A binder for this site on a MarR family winged helix-turn-helix transcriptional regulator from Alphaproteobacteria faces a mixed chemical problem. The largely helical surface intersperses aliphatic and aromatic side chains with charged and polar ones, so covering its nonpolar parts risks cutting polar groups off from water.

Target sequence: MAPAGLSVSQFSILSLLQAYQSLKITSLAEMLSMERTTLVRALKPLQAAGWIVAGRADSGRAFDVTLSPSGDAKVAEAIPLWKSAQDAFEREVGQDRAVRIRDEILELNLGG

Starting minibinder, 82 residues: SRERRKRRALIIFNKLINLLEGAEESGMTIEEAVRLAERLVEELKNSNVEKVFKRVEKEAGKKGSKVLREVLRHLHFSILLQ

Predicted complex (target, then binder):
């Protein structure tokens, strides 16, 4: 069963927008490692569902993409289901170990 | 800034996950995949980003890379929620 009726790609897009509030299409494409045209096509169903708003960008090729109120509600519905899978993973790996790996990643200084 | 570092880590991990797209299930255990993920993190600490990408590209051609992808996806999700 797809959690909350979302594909992995759809969940990834919406959760990034929920976490960052607004992202230019170029930033979103980079974070998802998707070609820009592929991302634009993937955004259309989300926009048609009313979950995202694509604003006009005045600078170059970038468009700002934001989560609408209904999109925010959809992510809020989906997150507990994805978190259940995360909790199962952490139990299998060991919670202390999983937390250590996460914290080490958050402290990486990659090109900053 | 902490937020800039978090954003950079999310980008790197998503790129690693995508290199493993299309991977098939094999005999790699979750423990083996987690150990590999720990090694990748150690190499990133040493600023060996390109070496990490090349290693994951090699794994994309091996059996068991689906398990590694799932582990990296869980880690990506874990840092996203922080």
């Amino acid at each position: 069963m797809a959690p909350a009726g979302l594909s992995v790609s759809q969940f990834s897009i919406l959760s990034l927008l929920q976490a960052y509030q607004s992202l230019k299409i170029t930033s979103l494409a980079e974070m998802l490692s998707m070609e820009r045209t592929t991302l634009v096509r993937a955004l259309k169903p989300l926009q048609a569902a009313g979950w995202i708003v694509a604003g006009r960008a005045d600078s170059g090729r970038a468009f700002d993409v934001t989560l609408s109120p209904s999109g925010d509600a959809k992510v809020a519905e989906a997150i507990p289901l994805w978190k259940s899978a995360q909790d199962a993973f952490e139990r299998e790996v060991g919670q202390d170990r999983a937390v250590r790996i996460r914290d080490e990643i958050l402290e990486l200084n990659l090109g900053g | 800034s902490r937020e800039r570092r978090k954003r950079r880590a999310l980008i790197i991990f998503n790129k690693l996950i995508n290199l493993l797209e299309g991977a098939e299930e094999s005999g790699m255990t979750i423990e083996e995949a987690v150990r590999l993920a720990e090694r990748l993190v150690e190499e990133l600490k040493n600023s060996n980003v390109e070496k990490v990408f090349k290693r994951v590209e090699k794994e994309a051609g091996k059996k068991g890379s689906k398990v590694l992808r799932e582990v990296l996806r869980h880690l990506h999700f874990s840092i996203l929620l922080q």

Every structure and effect below was computed rather than measured, resting on a prediction model's assessment of the interface. The binder met the target mainly through helices 1, 2 and 4. Each candidate was made from the reference, the best design up to that point, and compared with it. All mutations were in the binder.

## Candidate 1: position 31

Arginine in place of Glu31 was predicted to be deleterious. The glutamate, on helix 2, had formed a salt bridge with target Arg97. Arginine put a positive charge beside that same residue, so the likely cause was an attraction turned into a repulsion. The starting design remained the reference.

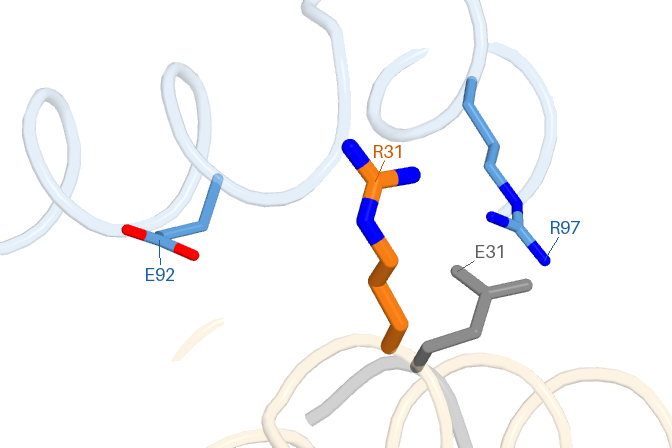
Arginine (orange) in place of Glu31 (gray), with target Glu92 and Arg97 (blue). These views use one predicted model apiece and draw its polar contacts as dashes; the discussion ignores those that don't recur across predictions.

## Candidate 2: positions 3 and 8

Methionine in place of Glu3, with phenylalanine in place of Arg8, was predicted to be neutral. On helix 1, Met3 settled against target Tyr20, which glutamate had only grazed. Phe8 still touched target Leu110 but could not reproduce arginine's hydrogen bond to its backbone. Gains and losses may have cancelled, and neither mutation was kept.

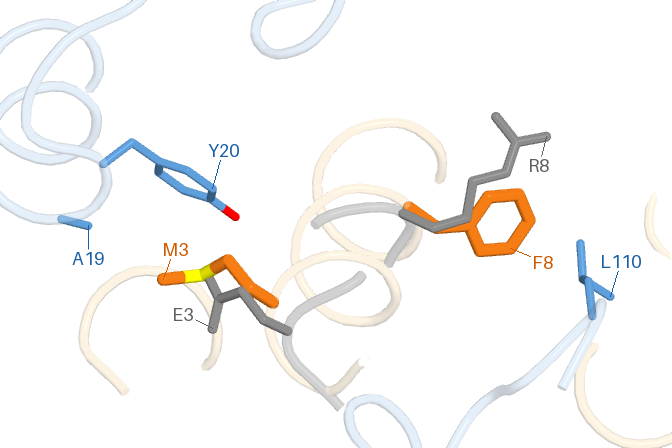
Methionine in place of Glu3 and phenylalanine in place of Arg8, with target Tyr20 and Leu110.

## Candidate 3: position 14

Glutamine in place of Asn14 had a positive predicted effect, and this candidate became the reference. The asparagine, on helix 1, had lain against target Met31 and Leu32 and hydrogen-bonded to the Met31 backbone. Glutamine, one methylene longer, kept only the Leu32 contact in this model, so the contacts did not explain the gain.

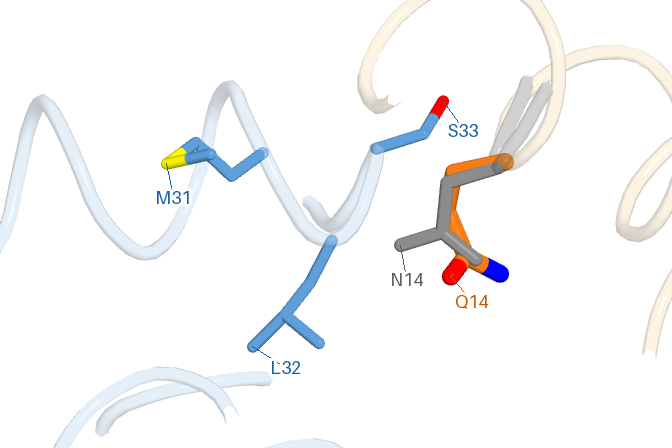
Glutamine in place of Asn14, with target Met31, Leu32 and Ser33.

## Candidate 4: positions 11 and 80

Tyrosines in place of Ile11 and Leu80 were together predicted to be deleterious and were dropped. On helix 1, position 11 exchanged target Glu30 and Met31 for Ser33. On helix 4, position 80 kept target Ser15 but traded Ala19 for Phe11. Either ring may have been too bulky for the space its aliphatic predecessor occupied.

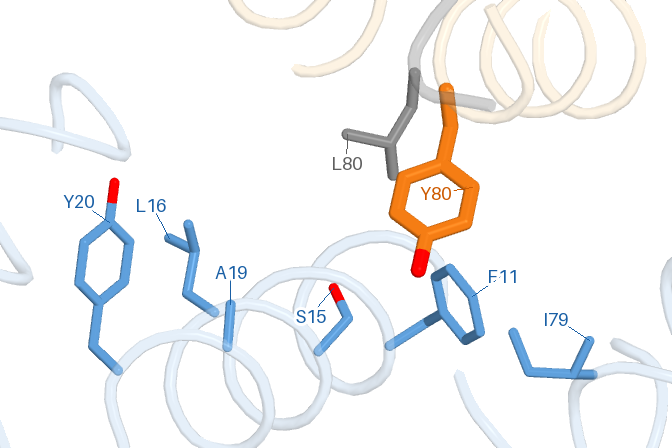
Tyrosine in place of Leu80, with target Phe11, Ser15 and Ala19.

## Candidate 5: position 3

Lysine in place of Glu3 was predicted to be neutral, leaving the reference unchanged. Like methionine earlier, lysine made fuller contact with target Tyr20. Since even a charge reversal made little difference, this position probably contributed little.

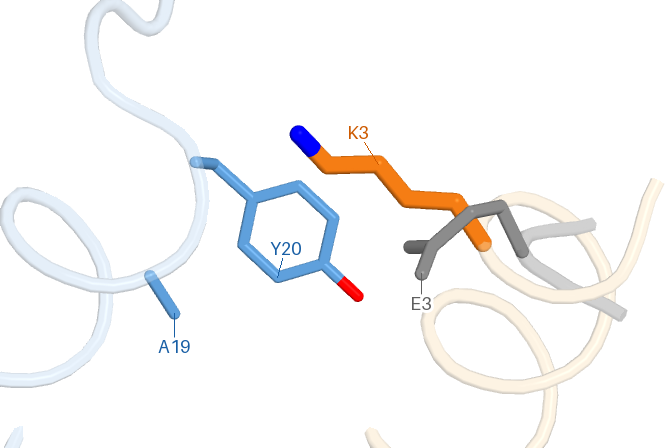
Lysine in place of Glu3, with target Ala19 and Tyr20.

## Candidate 6: position 79

For tyrosine in place of Ile79, the predicted effect was strongly negative. The isoleucine, on helix 4, had rested on target Ile105, and tyrosine reached Leu106 as well. However, binder Lys6 lost target Leu106, and binder Asn18 lost its hydrogen bond to the backbone of target Leu32. The large ring may have disturbed the seating of helix 1. Isoleucine stayed.

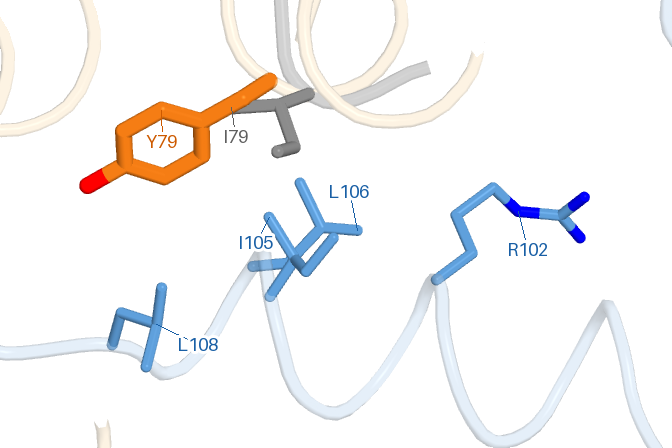
Tyrosine in place of binder Ile79, with target Arg102, Ile105 and Leu106.

## Candidate 7: positions 74 and 77

Valine in place of His74, with threonine in place of Phe77, was predicted to be strongly deleterious. Val74 retained target Phe89 and a backbone hydrogen bond to Gln86, but lost histidine's other hydrogen bond to Gln86. Phe77 had covered target Phe11, Trp82, Lys83 and Gln86, whereas threonine scarcely reached the surface. Shrinking either helix 4 residue could have caused the loss, and both mutations were discarded.

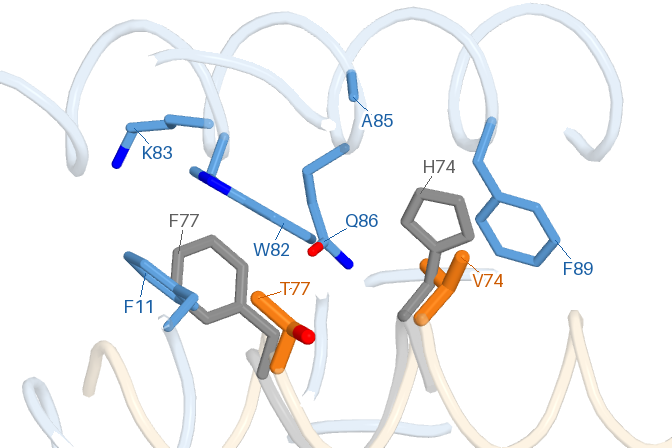
Valine in place of His74 and threonine in place of Phe77, with target Phe11, Trp82, Gln86 and Phe89.

## Candidate 8: position 71

Tyrosine in place of Val71 had a negative predicted effect and was not kept. Both side chains met target Phe89 from helix 4, and the ring found no additional partner. The contacts gave no clear cause, although a compact residue may simply have fitted better.

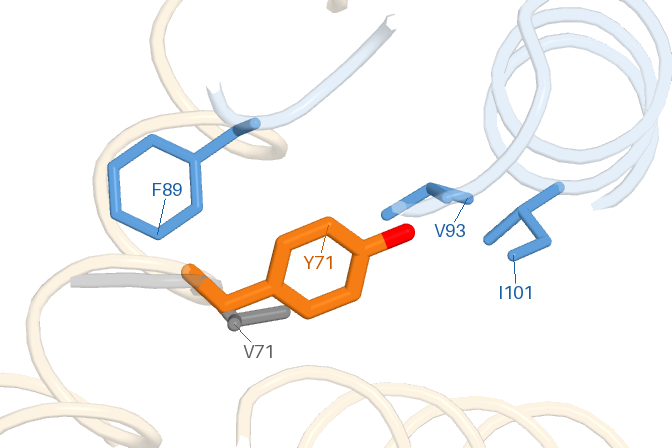
Tyrosine in place of Val71, with target Phe89, Val93 and Ile101.

## Candidate 9: positions 10 and 74

With alanine in place of Leu10 and glutamine in place of His74, the predicted effect was strongly negative. Alanine was too short to reproduce leucine's packing against target Tyr20 and Met31. Gln74 touched target Phe89 but, although polar, kept neither hydrogen bond to Gln86. Lost nonpolar burial and lost hydrogen bonding were both plausible causes. The reference stood.

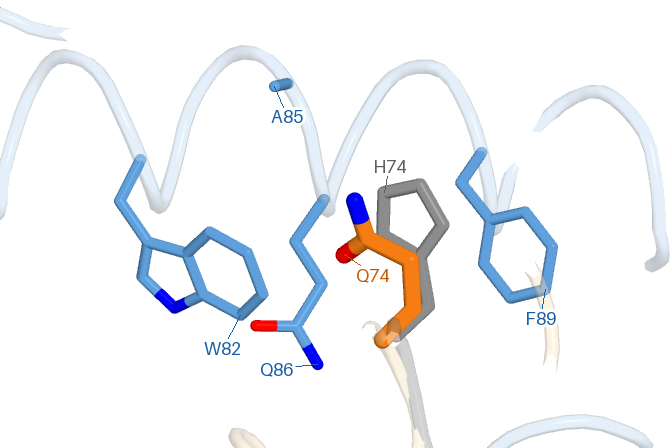
Glutamine in place of His74, with target Ala85, Gln86 and Phe89.

## Candidate 10: positions 5 and 35

Leucine in place of Arg5, with aspartate in place of Arg35, was predicted to be deleterious and was set aside. Leu5 preserved the helix 1 contact with target Asn109, and Asp35, on helix 2, gained a salt bridge to target Arg97. Binder Lys6, Arg8 and Leu80 lost contacts, however, which may have outweighed the new charge pair.

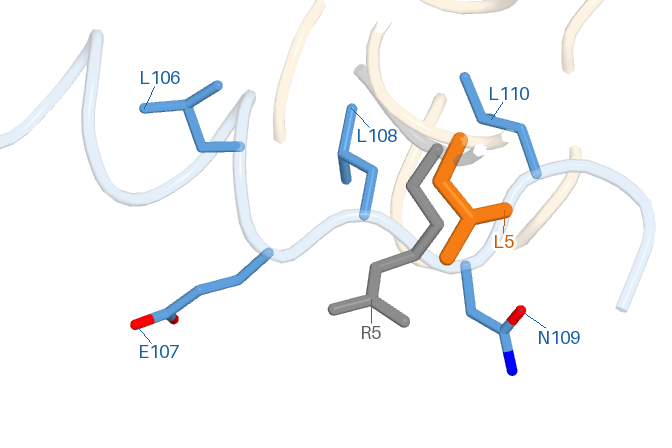
Leucine in place of Arg5, with target Leu106, Asn109 and Leu110.

## Candidate 11: positions 5 and 79

Methionine in place of Arg5 and leucine in place of Ile79 had a negative predicted effect, so neither was retained. Met5 touched target Leu110 as well as Asn109, and Leu79 touched target Leu106 as well as Ile105. This extra packing left the decline unexplained. Both positions had figured in earlier setbacks, and either could have been responsible.

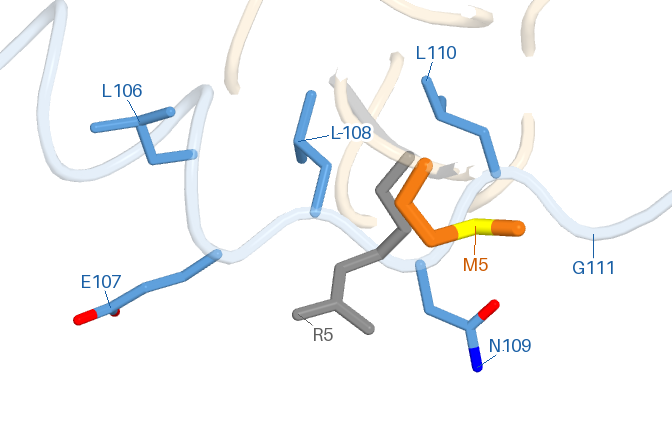
Methionine in place of Arg5, with target Asn109 and Leu110.

## Candidate 12: position 4

Lysine in place of Arg4 was predicted to be neutral and was not adopted. The arginine, on helix 1, had no consistent target partner, and lysine only brushed target Gly112. Conserving the charge at the edge of the interface presumably changed little.

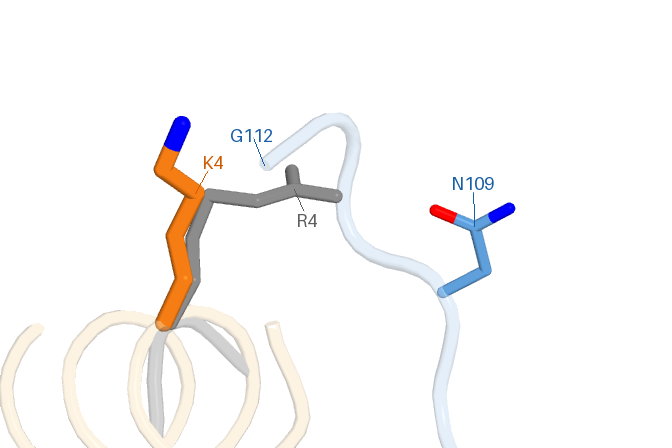
Lysine in place of Arg4, with target Asn109 and Gly112.

## Candidate 13: positions 35 and 75

Lysine in place of Arg35, with phenylalanine in place of Leu75, was predicted to be beneficial, and both joined Gln14 in the reference. Leu75, on helix 4, had contacted target Ile101 and Ile105. Phenylalanine kept these and added Phe89, Ala98 and Arg102, while Lys35, like arginine, hardly met target Arg97. Better filling of a largely nonpolar patch was the likelier explanation, but neither mutation was tested alone.

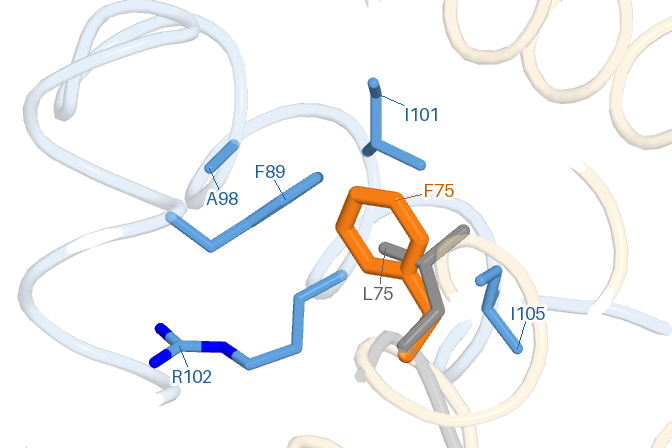
Phenylalanine in place of Leu75, with target Phe89, Ala98, Ile101, Arg102 and Ile105.

## Candidate 14: positions 6 and 13

Glutamate in place of Lys6, with lysine in place of Phe13, was predicted to be strongly deleterious and was rejected. On helix 1, Phe13 had lain against target Ile105, while Lys6 had skimmed target Tyr20 and Leu106. The candidate could not be placed reliably on the target, so its contacts were unknown. The cost of burying a charge at position 13 was one possible cause.

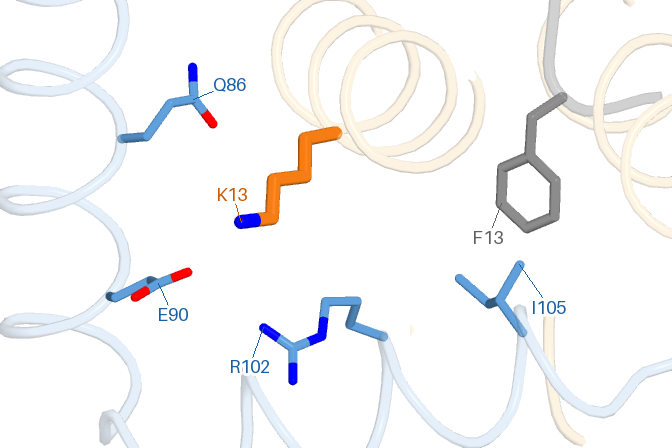
Lysine in place of Phe13, overlaid on the reference pose, with target Arg102 and Ile105.

## Candidate 15: positions 18 and 73

For isoleucine in place of Asn18 and glutamine in place of Arg73, the predicted effect was strongly negative. Asn18 had hydrogen-bonded to the backbone of target Leu32 and Ser33, which a hydrocarbon side chain cannot do. Binder Leu10 and Ile11 also lost contacts, suggesting that helix 1 had loosened. Gln73, on helix 4, still met target Val8 but could have contributed. Neither mutation was kept.

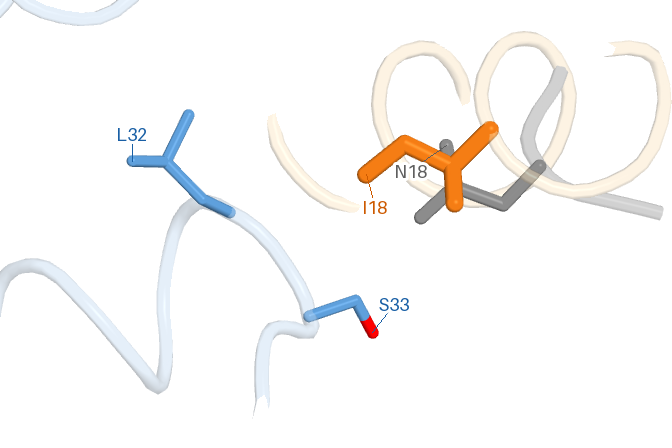
Isoleucine in place of Asn18, with target Leu32 and Ser33.

## Candidate 16: positions 14 and 74

Methionine in place of Gln14 and arginine in place of His74 were jointly predicted to be deleterious, and the reference held. Methionine touched target Met31 and Leu32, as glutamine by then did. His74 had hydrogen-bonded to target Gln86 and Glu90, whereas arginine lost Glu90 and bonded to Gln86 only through backbone. This suggested a need for histidine's geometry, without isolating it.

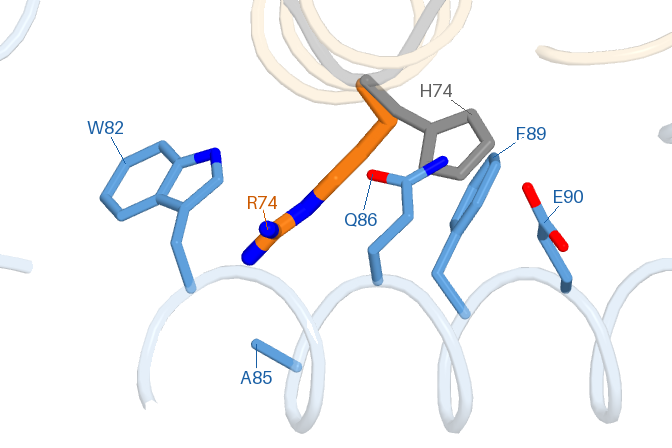
Arginine in place of His74, with target Gln86, Phe89 and Glu90.

## Candidate 17: position 39

Glutamate in place of Arg39 was predicted to be neutral and was not carried forward. Neither side chain made lasting contact with the target, which probably explained why helix 2 tolerated a charge reversal here but not at position 31.

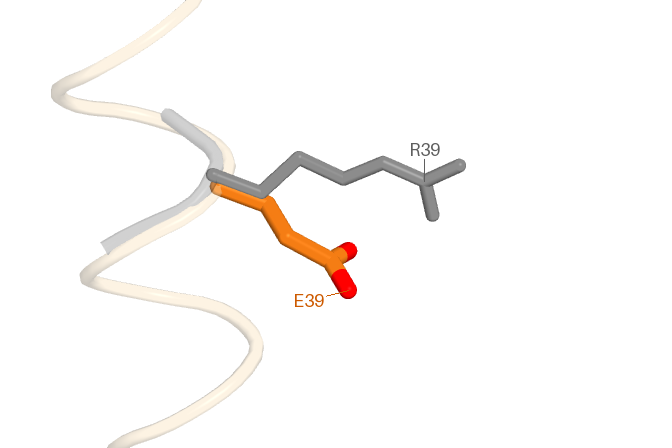
Glutamate in place of Arg39, with no target residue near enough to show.

## Candidate 18: positions 44 and 75

Isoleucine in place of Leu44, with tyrosine in place of Phe75, had a strongly negative predicted effect and was discarded. Ile44, on helix 2, maintained the contact with target Leu108. Tyr75 kept most of phenylalanine's partners but lost target Arg102, and binder His74 no longer packed against target Glu90. A hydroxyl may have been costly in such nonpolar surroundings, though altered branching at position 44 could also have mattered.

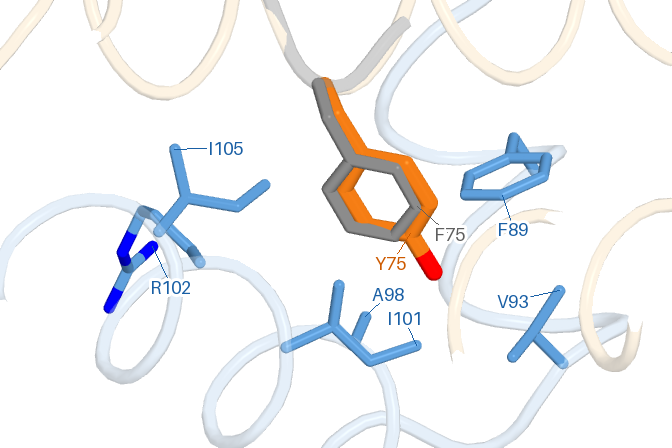
Tyrosine in place of Phe75, with target Phe89, Ala98, Ile101, Arg102 and Ile105.

## What the predictions favored

The best design overall was candidate 13, with glutamine in place of Asn14, lysine in place of Arg35 and phenylalanine in place of Leu75. Relative to the start, the predicted effect was strongly positive, and the interface was modelled with confidence.

Final sequence: SRERRKRRALIIFQKLINLLEGAEESGMTIEEAVKLAERLVEELKNSNVEKVFKRVEKEAGKKGSKVLREVLRHFHFSILLQ

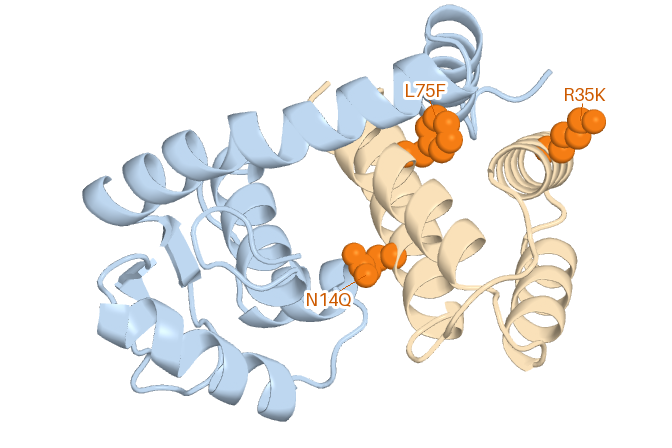
The final complex, with the target pale blue, the binder pale orange and the mutated side chains as orange spheres.

On binder helix 4, the predictions favored closely fitted side chains: phenylalanine at 75 against target Phe89, Ile101 and Ile105, phenylalanine at 77 against target Phe11 and Trp82, and histidine at 74 bonding to target Gln86 and Glu90. Compact valine at 71 and isoleucine at 79 were preferred to tyrosine.

On helix 2, they favored an acidic residue at 31 opposite target Arg97. The salt bridges from binder Glu38 to target Arg97 and from binder Lys45 to target Glu104 went untested. On helix 1, they favored glutamine at 14, nonpolar residues at 10, 11 and 13, and asparagine at 18 to bond with the target backbone. Positions 3, 4 and 39 tolerated the mutations tried.

Single mutations argued against a positive charge at binder position 31 and bulky tyrosine at 71 or 79. Paired mutations argued, less specifically, against shrinking 10 or 77, replacing Arg5, Asn18 or His74, and adding charge at 13 or a hydroxyl at 75. In the predictions, an added contact was no guarantee of benefit, and side chains appeared to need both the shape and the polarity of the surface they faced.